Client: What surface does this minibinder cover on its target, a BACON domain-containing protein from Flavobacteriaceae?
The target sequence is MKKAHLILLIFTAILFSCSSEKVGDWDDNIELTQKEFQFTSSENSVIIKTNKEGWWINNVSLDGEMDYEETENSDGEFLIVVDEFTVEKISSKEIYVEMKSNPTNSDRVLKIGLQNGNYFDGVSITQSAK
The starting binder is QELLAEIQIELDDDGKLKVIIPYQNFDQLIVLLKKDEDGDKYFKITIKVDGESHEIEIPASEFDNFKLLKDDDGFVYIEDLN

Folding the sequences together gives this model.
């Protein structure tokens, strides 16, 4: 899973190697400490952490259904509450996520997109079927 | 405009503003702190009920030193620390 993303990034860097000797160094100004989380079907929560500041949440979706999208939201307060989940930026480096119990027979995936300038990254939380 | 009647704007004992948002009555609540073109900050509160979205904007200057809190009883608060 993570190797496929790394292979893609390396492949892209190789395509630009003609113009720079520092191919392969990525300017990650977010530095998510973990990008994939697994929850049981029960109610669960996590604090998602970054090593850098200055990013904002630019989208939130559950199973591809967009609950929030924003292209410009500087380093400020963010809270979204729906029946299925809560997502809150609780500090400059922390996102609190709570998912209510999954009553369905299908896994559900909450995706949270982060942006800092022109750099994008994201987190996936998979909650198991009941 | 029915949803505006559910959001309560009060003054506390010190005359400071308190906004009370009953998120349990809504399908979706979003609270953001944003800047306008002059650099002045404001809260943008977006509420979805029955497929319809409504927005309320509250200047952050209505607060001296605000906090945003969600409780487990169905309410979100925007209020001064003092």
């Amino acid at each position: 899973m993570k190797k496929a993303h790394l292979i893609l990034l390396i492949f892209t860097a190789i395509l630009f190697s003609c113009s720079s000797e520092k191919v392969g160094d990525w300017d990650d100004n977010i530095e998510l400490t973990q990008k994939e989380f697994q929850f049981t079907s029960s109610e669960n929560s996590v604090i998602i952490k970054t090593n850098k500041e200055g990013w904002w949440i630019n989208n939130v979706s559950l199973d591809g259904e967009m609950d929030y999208e924003e292209t410009e939201n500087s380093d400020g307060e963010f809270l979204i509450v729906v029946d299925e989940f809560t997502v809150e930026k609780i500090s400059s480096k922390e996102i609190y996520v709570e998912m209510k119990s999954n009553p369905t027979n299908s896994d559900r995936v909450l995706k949270i997109g982060l942006q800092n300038g022109n750099y994008f990254d994201g987190v996936s939380i998979t909650q198991s079927a009941k | 405009q029915e949803l505006l009647a559910e959001i309560q704007i009060e003054l506390d004992d010190d005359g400071k503003l308190k906004v009370i948002i009953p998120y349990q009555n809504f399908d979706q609540l979003i609270v953001l702190l944003k800047k306008d073109e002059d650099g002045d900050k404001y809260f943008k509160i977006t509420i979805k009920v029955d497929g319809e979205s409504h927005e309320i904007e509250i200047p952050a200057s209505e607060f001296d030193n605000f906090k945003l809190l969600k409780d487990d009883d169905g309410f979100v608060y925007i209020e001064d620390l003092n």

Consultant: It covers exposed strands and nearby loops. The binder's third strand pairs backbone to backbone with target E77, L79 and V81, beside a hydrophobic patch bordered by acidic residues. Every structure and binding outcome here is computed, not measured.

Client: Each variant changes the best binder so far, the parent. What do Y23K, L29A and F66Y do?

Consultant: The modelled interaction gets weaker. In the binder's loop, K23 trades packing on target V81 for a salt bridge with D83. A29 keeps its backbone bond, but Y66 loses target E77. The new charge pair may not repay the lost packing.

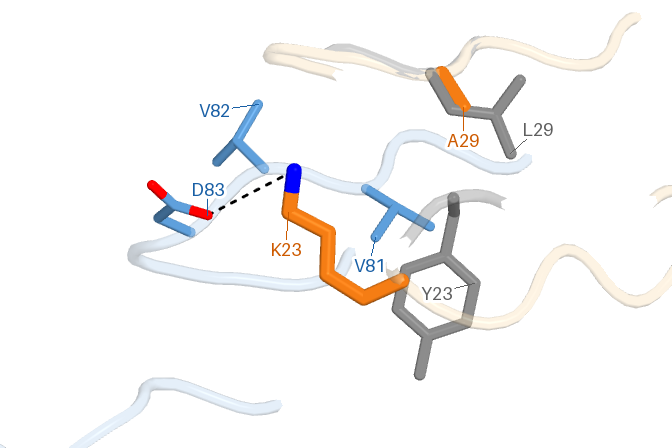
Binder changes L29A and Y23K near target V81, V82 and D83, with old side chains gray, new ones orange and target residues blue. The close-ups each come from a single predicted structure, whose polar contacts are dashed; the description keeps to bonds found in a majority of the models.

Client: And D27R with K70N?

Consultant: They are far inferior by the score, with no reliable placement. Binder D27 only grazes the target, whereas K70, on the sixth strand, lies against target V81 and T86. Asparagine may be too short to replace it.

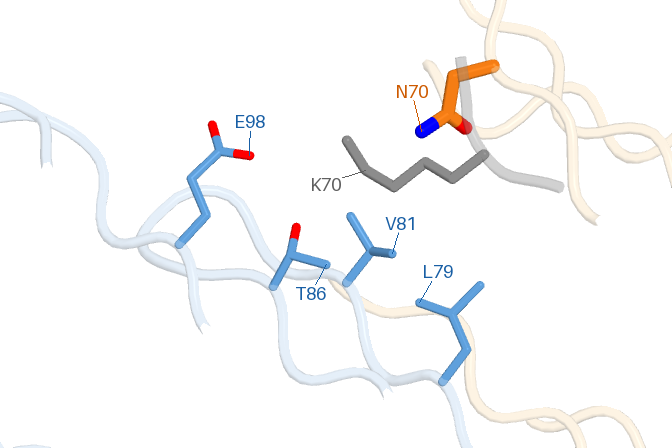
K70N overlaid on the parent's pose, near target L79, V81 and T86.

Client: What about I30T, L32Y and K70T?

Consultant: These are expected to hurt badly, and the binding arrangement becomes uncertain. In the parent, I30 rests on target Y68 and I80, and L32 on Y68. Each replacement adds a hydroxyl where carbon does the packing, though blame cannot be divided.

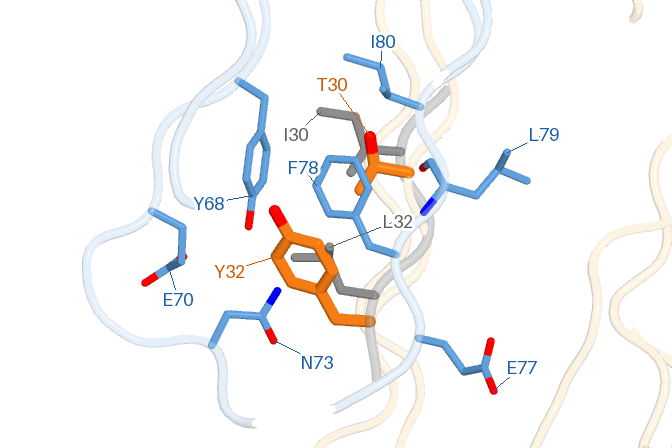
L32Y and I30T superimposed on the parent's pose, near target Y68, F78 and I80.

Client: How do L29F, I30M and L33S fare?

Consultant: The set is computed to be unfavorable. F29 reaches target L79, M30 keeps isoleucine's partners, and S33 adds hydrogen bonds to target E77. However, binder L68 and K70 lose their packing, which may outweigh those gains.

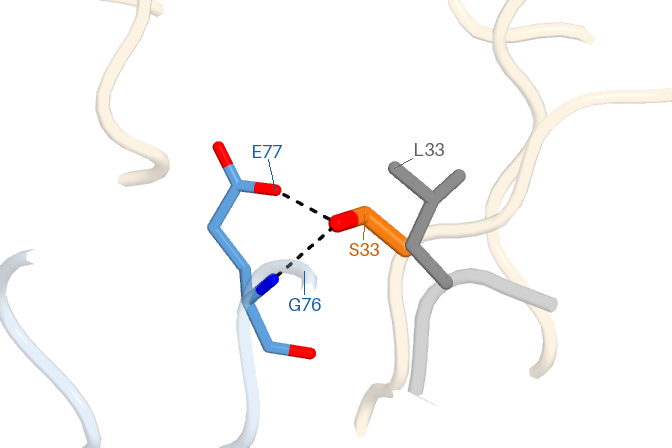
L33S beside target G76 and E77.

Client: What happens with I30F and V76F?

Consultant: Predicted binding gets much weaker, without a trustworthy pose. Binder I30 sits against target Y68 and I80, and V76, on the seventh strand, against L79. Rigid rings may be too bulky for those spaces.

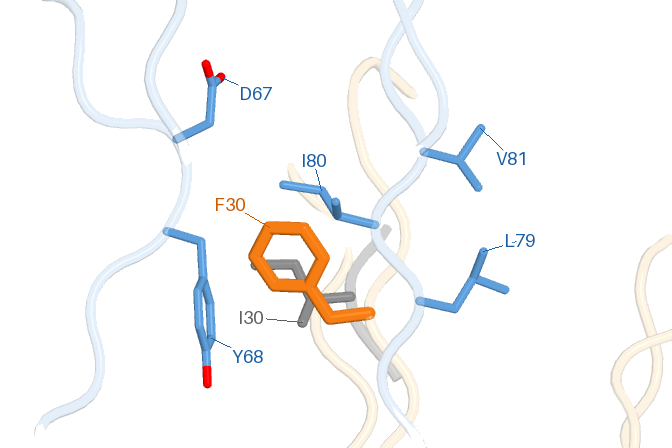
I30F placed on the parent's pose, near target Y68, L79 and I80.

Client: And L32F, L33I and F66Y?

Consultant: That variant is inferior by the score. F32 touches target F78 as well as Y68, and Y66 still meets E77. I33 lacks leucine's backbone bond to target E77, so poorer strand pairing could be responsible.

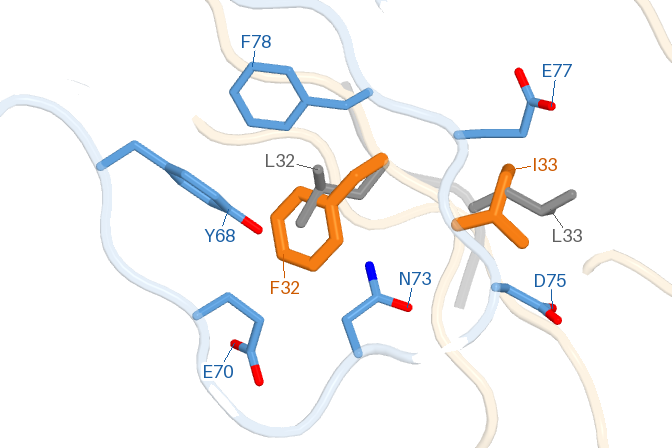
L32F and L33I near target Y68, E77 and F78.

Client: What do D27N, I30K and L32Y give?

Consultant: They are computed to be very unfavorable, and no dependable complex emerges. Binder D27 has little contact to lose, but K30 would put a charge against target Y68 and I80, a plausible cost. Y32 also enlarges a side chain facing that tyrosine.

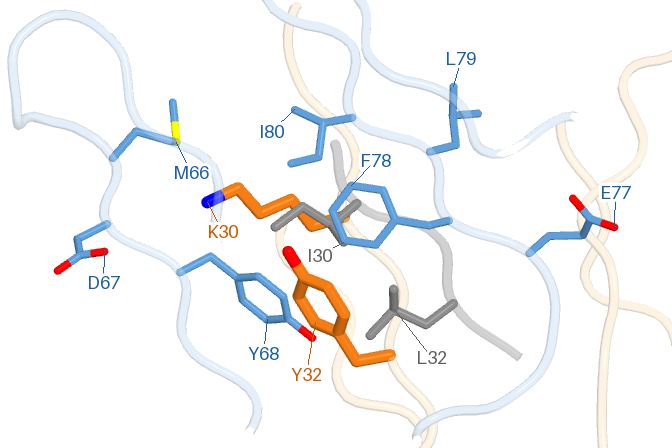
I30K and L32Y with target Y68, F78 and I80.

Client: How about L32D and D40N?

Consultant: The modelled interaction gets stronger, making this the parent. D32 replaces packing on target Y68 with hydrogen bonds to Y68 and S74, and touches F78. Binder K35 gains a salt bridge to target D75. These gains may offset D32's closeness to the like-charged target E70. N40 makes no lasting contact, though removing a negative charge could suit this acidic surface.

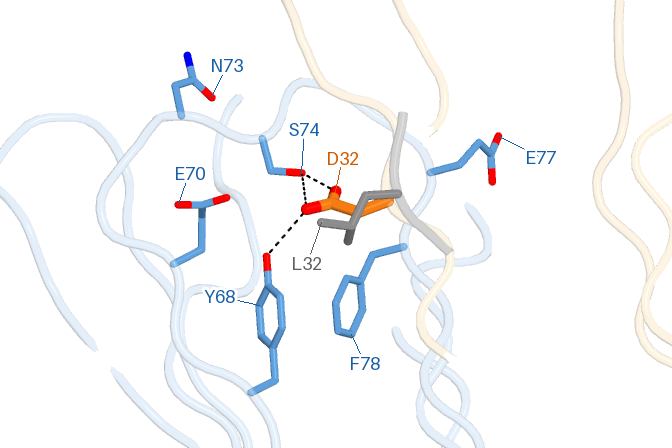
L32D among target Y68, E70, S74 and F78.

Client: What of I30A and L33I?

Consultant: They are expected to hurt greatly, leaving the placement unresolved. Alanine would remove most of the packing on target Y68 and I80. Isoleucine branches close to the backbone, where the parent bonds to target D75 and E77. Either could matter.

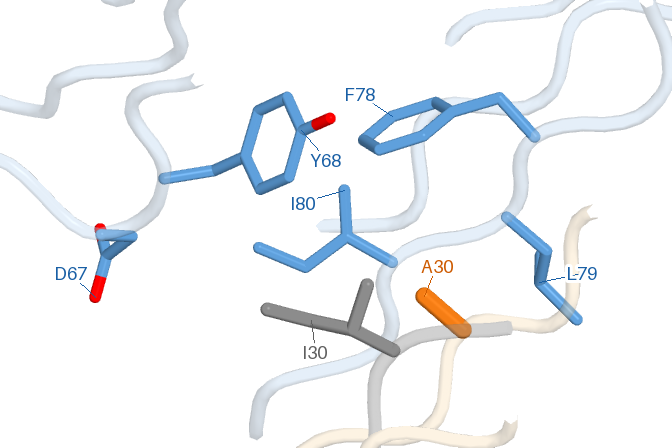
I30A laid over the parent's pose, near target Y68 and I80.

Client: And Q28K, D32A and K67V?

Consultant: This variant is superior by the score and becomes the parent. K28 turns glutamine's hydrogen bond with the target D67 side chain into a salt bridge, retaining contact with its backbone and V82. A32 gives up aspartate's hydrogen bonds but removes the charge beside target E70. Binder V67 makes no persistent contact. The pose moves and the bonds to target D75 disappear, so better charge matching is only a possible explanation.

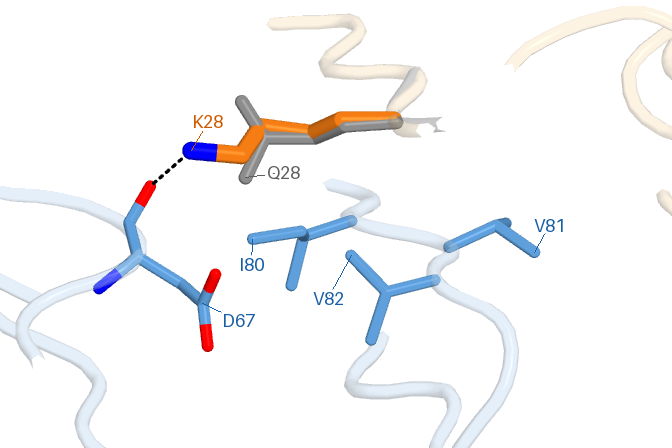
Q28K near target D67 and V82.

Client: What follows from F26Y and F66H?

Consultant: The modelled interaction gets much weaker. H66 adds a hydrogen bond to target E77, which phenylalanine only packs against. Loop position 26 has no stable contact either way. The binder shifts, perhaps at a cost: its L33 stops packing on target E77, and its K70 leaves V81 and T86.

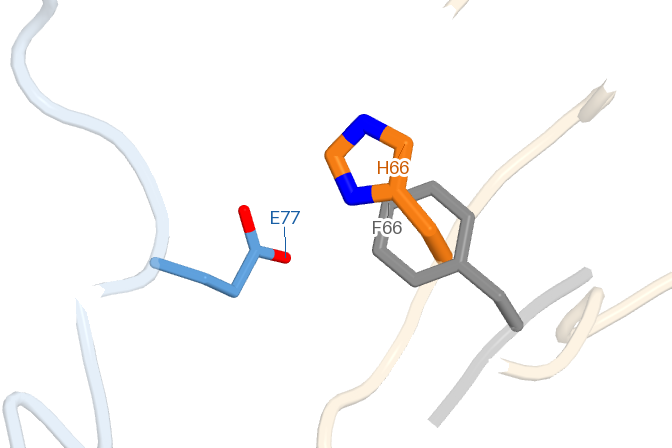
F66H beside target E77.

Client: And F66H with N25K and V49A?

Consultant: That combination is computed to be favorable and is carried forward. H66 again hydrogen-bonds to target E77 and the pose shifts, but binder K70 keeps its packing. Neither K25 nor A49 holds a target contact. Since F66H appears in both outcomes, its companions evidently matter, in ways the contacts do not explain.

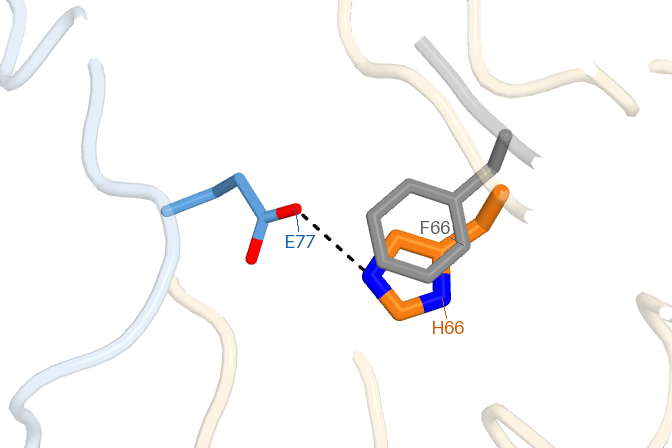
F66H and its target neighbour E77.

Client: What about K28P and L68E?

Consultant: They are far inferior by the score. P28 loses lysine's bonds to target D67, and proline lacks the backbone NH useful in a strand. E68 abandons leucine's packing on target E77, possibly through repulsion. Binder K70 also loses its contacts.

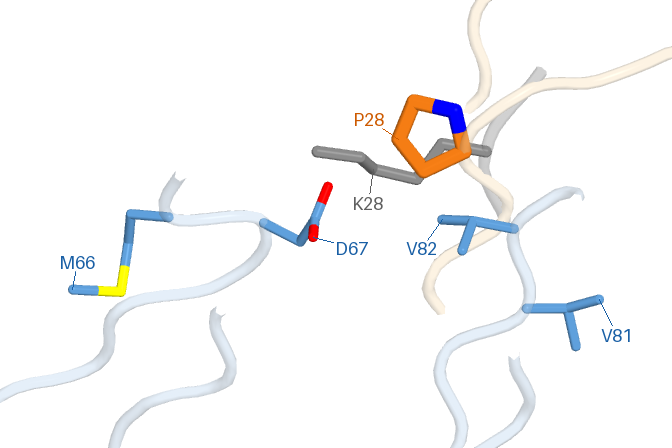
K28P near target D67, V81 and V82.

Client: How do Q1E and K70F do?

Consultant: Expect them to hurt severely, with no credible pose. Binder Q1 has no regular target contact, so suspicion falls on F70. A ring may not follow lysine's flexible path across target L79, V81 and T86.

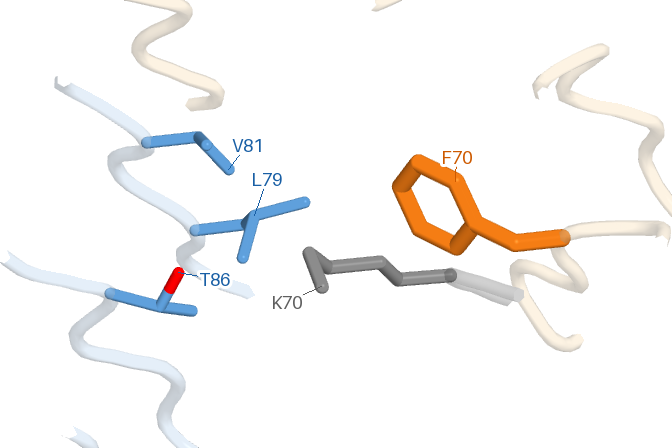
K70F overlaid on the parent's pose, against target L79, V81 and T86.

Client: And K28A, L29F and L33I?

Consultant: Modelled binding gets far weaker. F29 adds packing on target L79, and I33 preserves leucine's contacts. A28 cannot reach target D67 and scarcely meets V82, making it the likeliest cause.

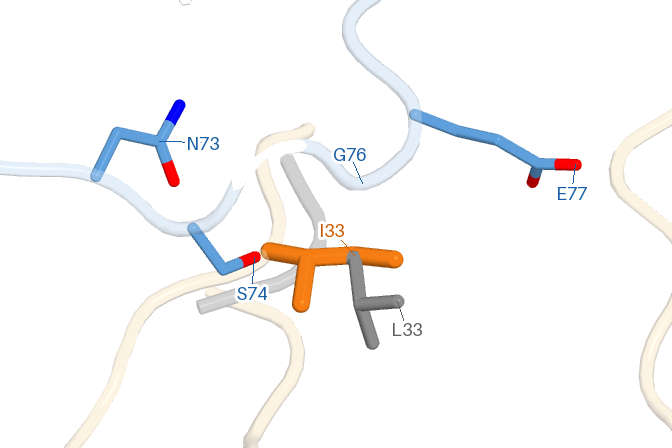
L33I near target S74, G76 and E77.

Client: What do I30E and L69Q bring?

Consultant: The pair is computed to be strongly unfavorable. E30 still lies on target Y68 and I80, but brings a carboxylate to a hydrophobic patch, which is probably costly. Binder K28 loses its salt bridge to target D67. Position 69 stays out of steady contact.

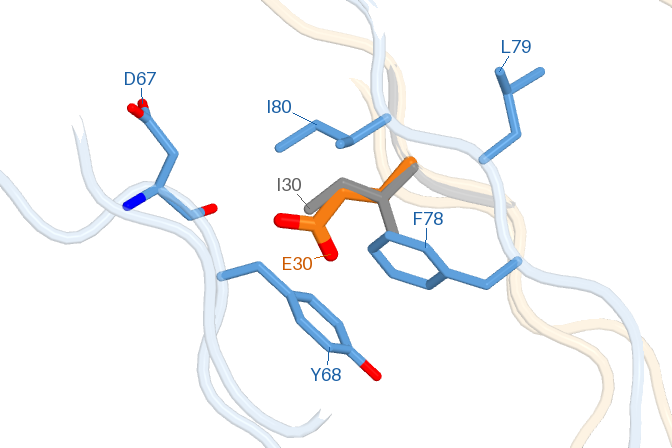
I30E near target D67, Y68 and I80.

Client: How about Y23V, K28W and L33D?

Consultant: These are expected to hurt considerably, and the pose is indeterminate. V23 shortens a side chain resting on target V81, W28 removes the charge paired with D67, and D33 would set an acid beside E77. Any could contribute.

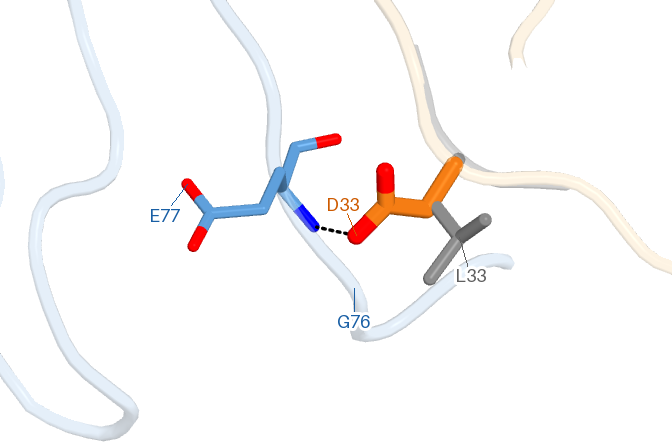
L33D next to target G76 and E77.

Client: And L29M, A32L and L33F?

Consultant: By the score, they are much inferior. M29 adds packing on target L79 and V81, and L32 fills in against Y68 and F78, where alanine hardly reaches. F33 loses the backbone bond to target S74, and binder K70 leaves target L79. The extra bulk may disturb the fit.

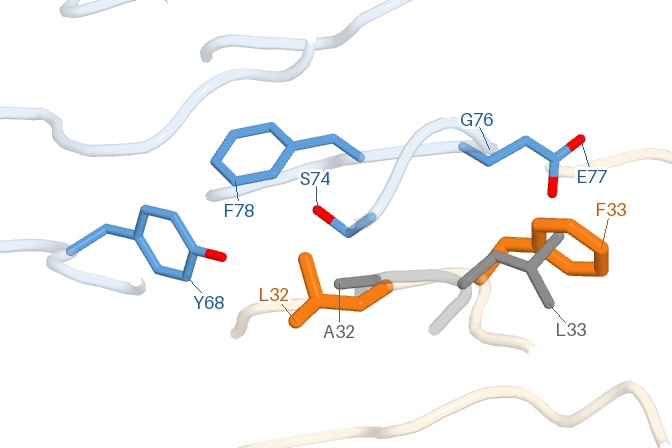
L33F and A32L near target Y68, S74, E77 and F78.

Client: What happens with K28F, A32F and L33N?

Consultant: The modelled interaction gets substantially weaker. F28 gives up target D67 while packing on M66 and V82. F32 spreads over target Y68, E70 and F78. N33 gains a hydrogen bond to target E77 but loses S74 and G76. The added packing apparently cannot make up for those losses.

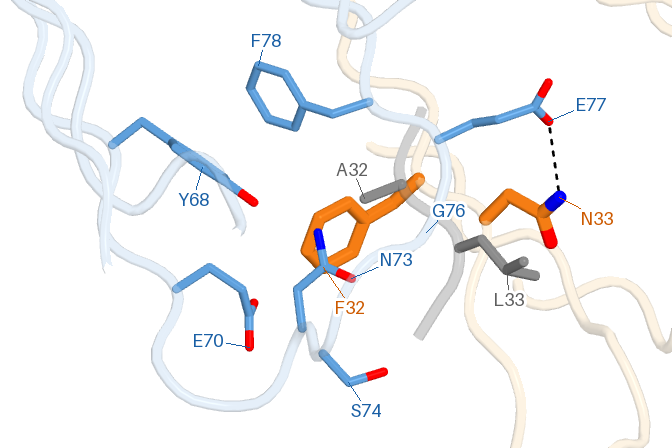
L33N and A32F near target Y68, E70, E77 and F78.

Client: Which design is best overall?

Consultant: The one carrying N25K, Q28K, L32A, D40N, V49A, F66H and K67V. It is far superior to the start by the score, with a confidently predicted interface.
Its sequence is QELLAEIQIELDDDGKLKVIIPYQKFDKLIVALKKDEDGNKYFKITIKADGESHEIEIPASEFDNHVLLKDDDGFVYIEDLN

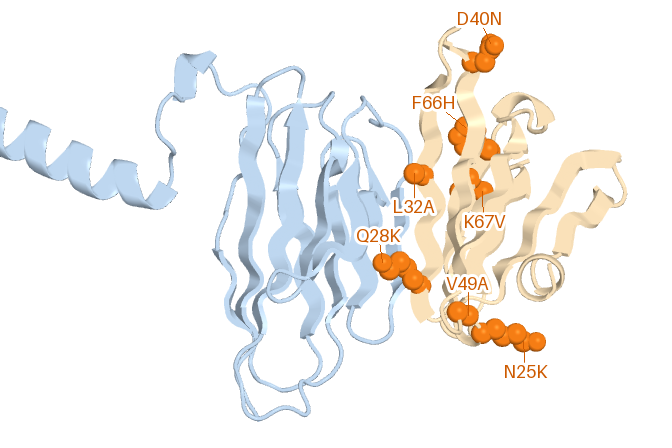
The final complex, with the target pale blue, the binder pale orange and side chains differing from the start as orange spheres.

Client: So what does this target want?

Consultant: The predictions favor a strand whose binder positions 29, 31 and 33 pair with target V81, L79 and E77. They favor isoleucine at binder 30 against target Y68 and I80, leucine at 33, and a long, flexible lysine at 70 across target L79, V81 and T86. Binder Y23 and V76 add hydrophobic cover.

At the acidic rim, they favor binder K28 facing target D67 and K34 facing target E70, with a small residue at binder 32. Binder H66 can bond to target E77, but its value depends on context.

They disfavor charge or altered size at binder 30, losing either lysine at 28 or 70, and extra bulk around 32 and 33. Because changes come in groups, these preferences are inferences rather than isolated effects.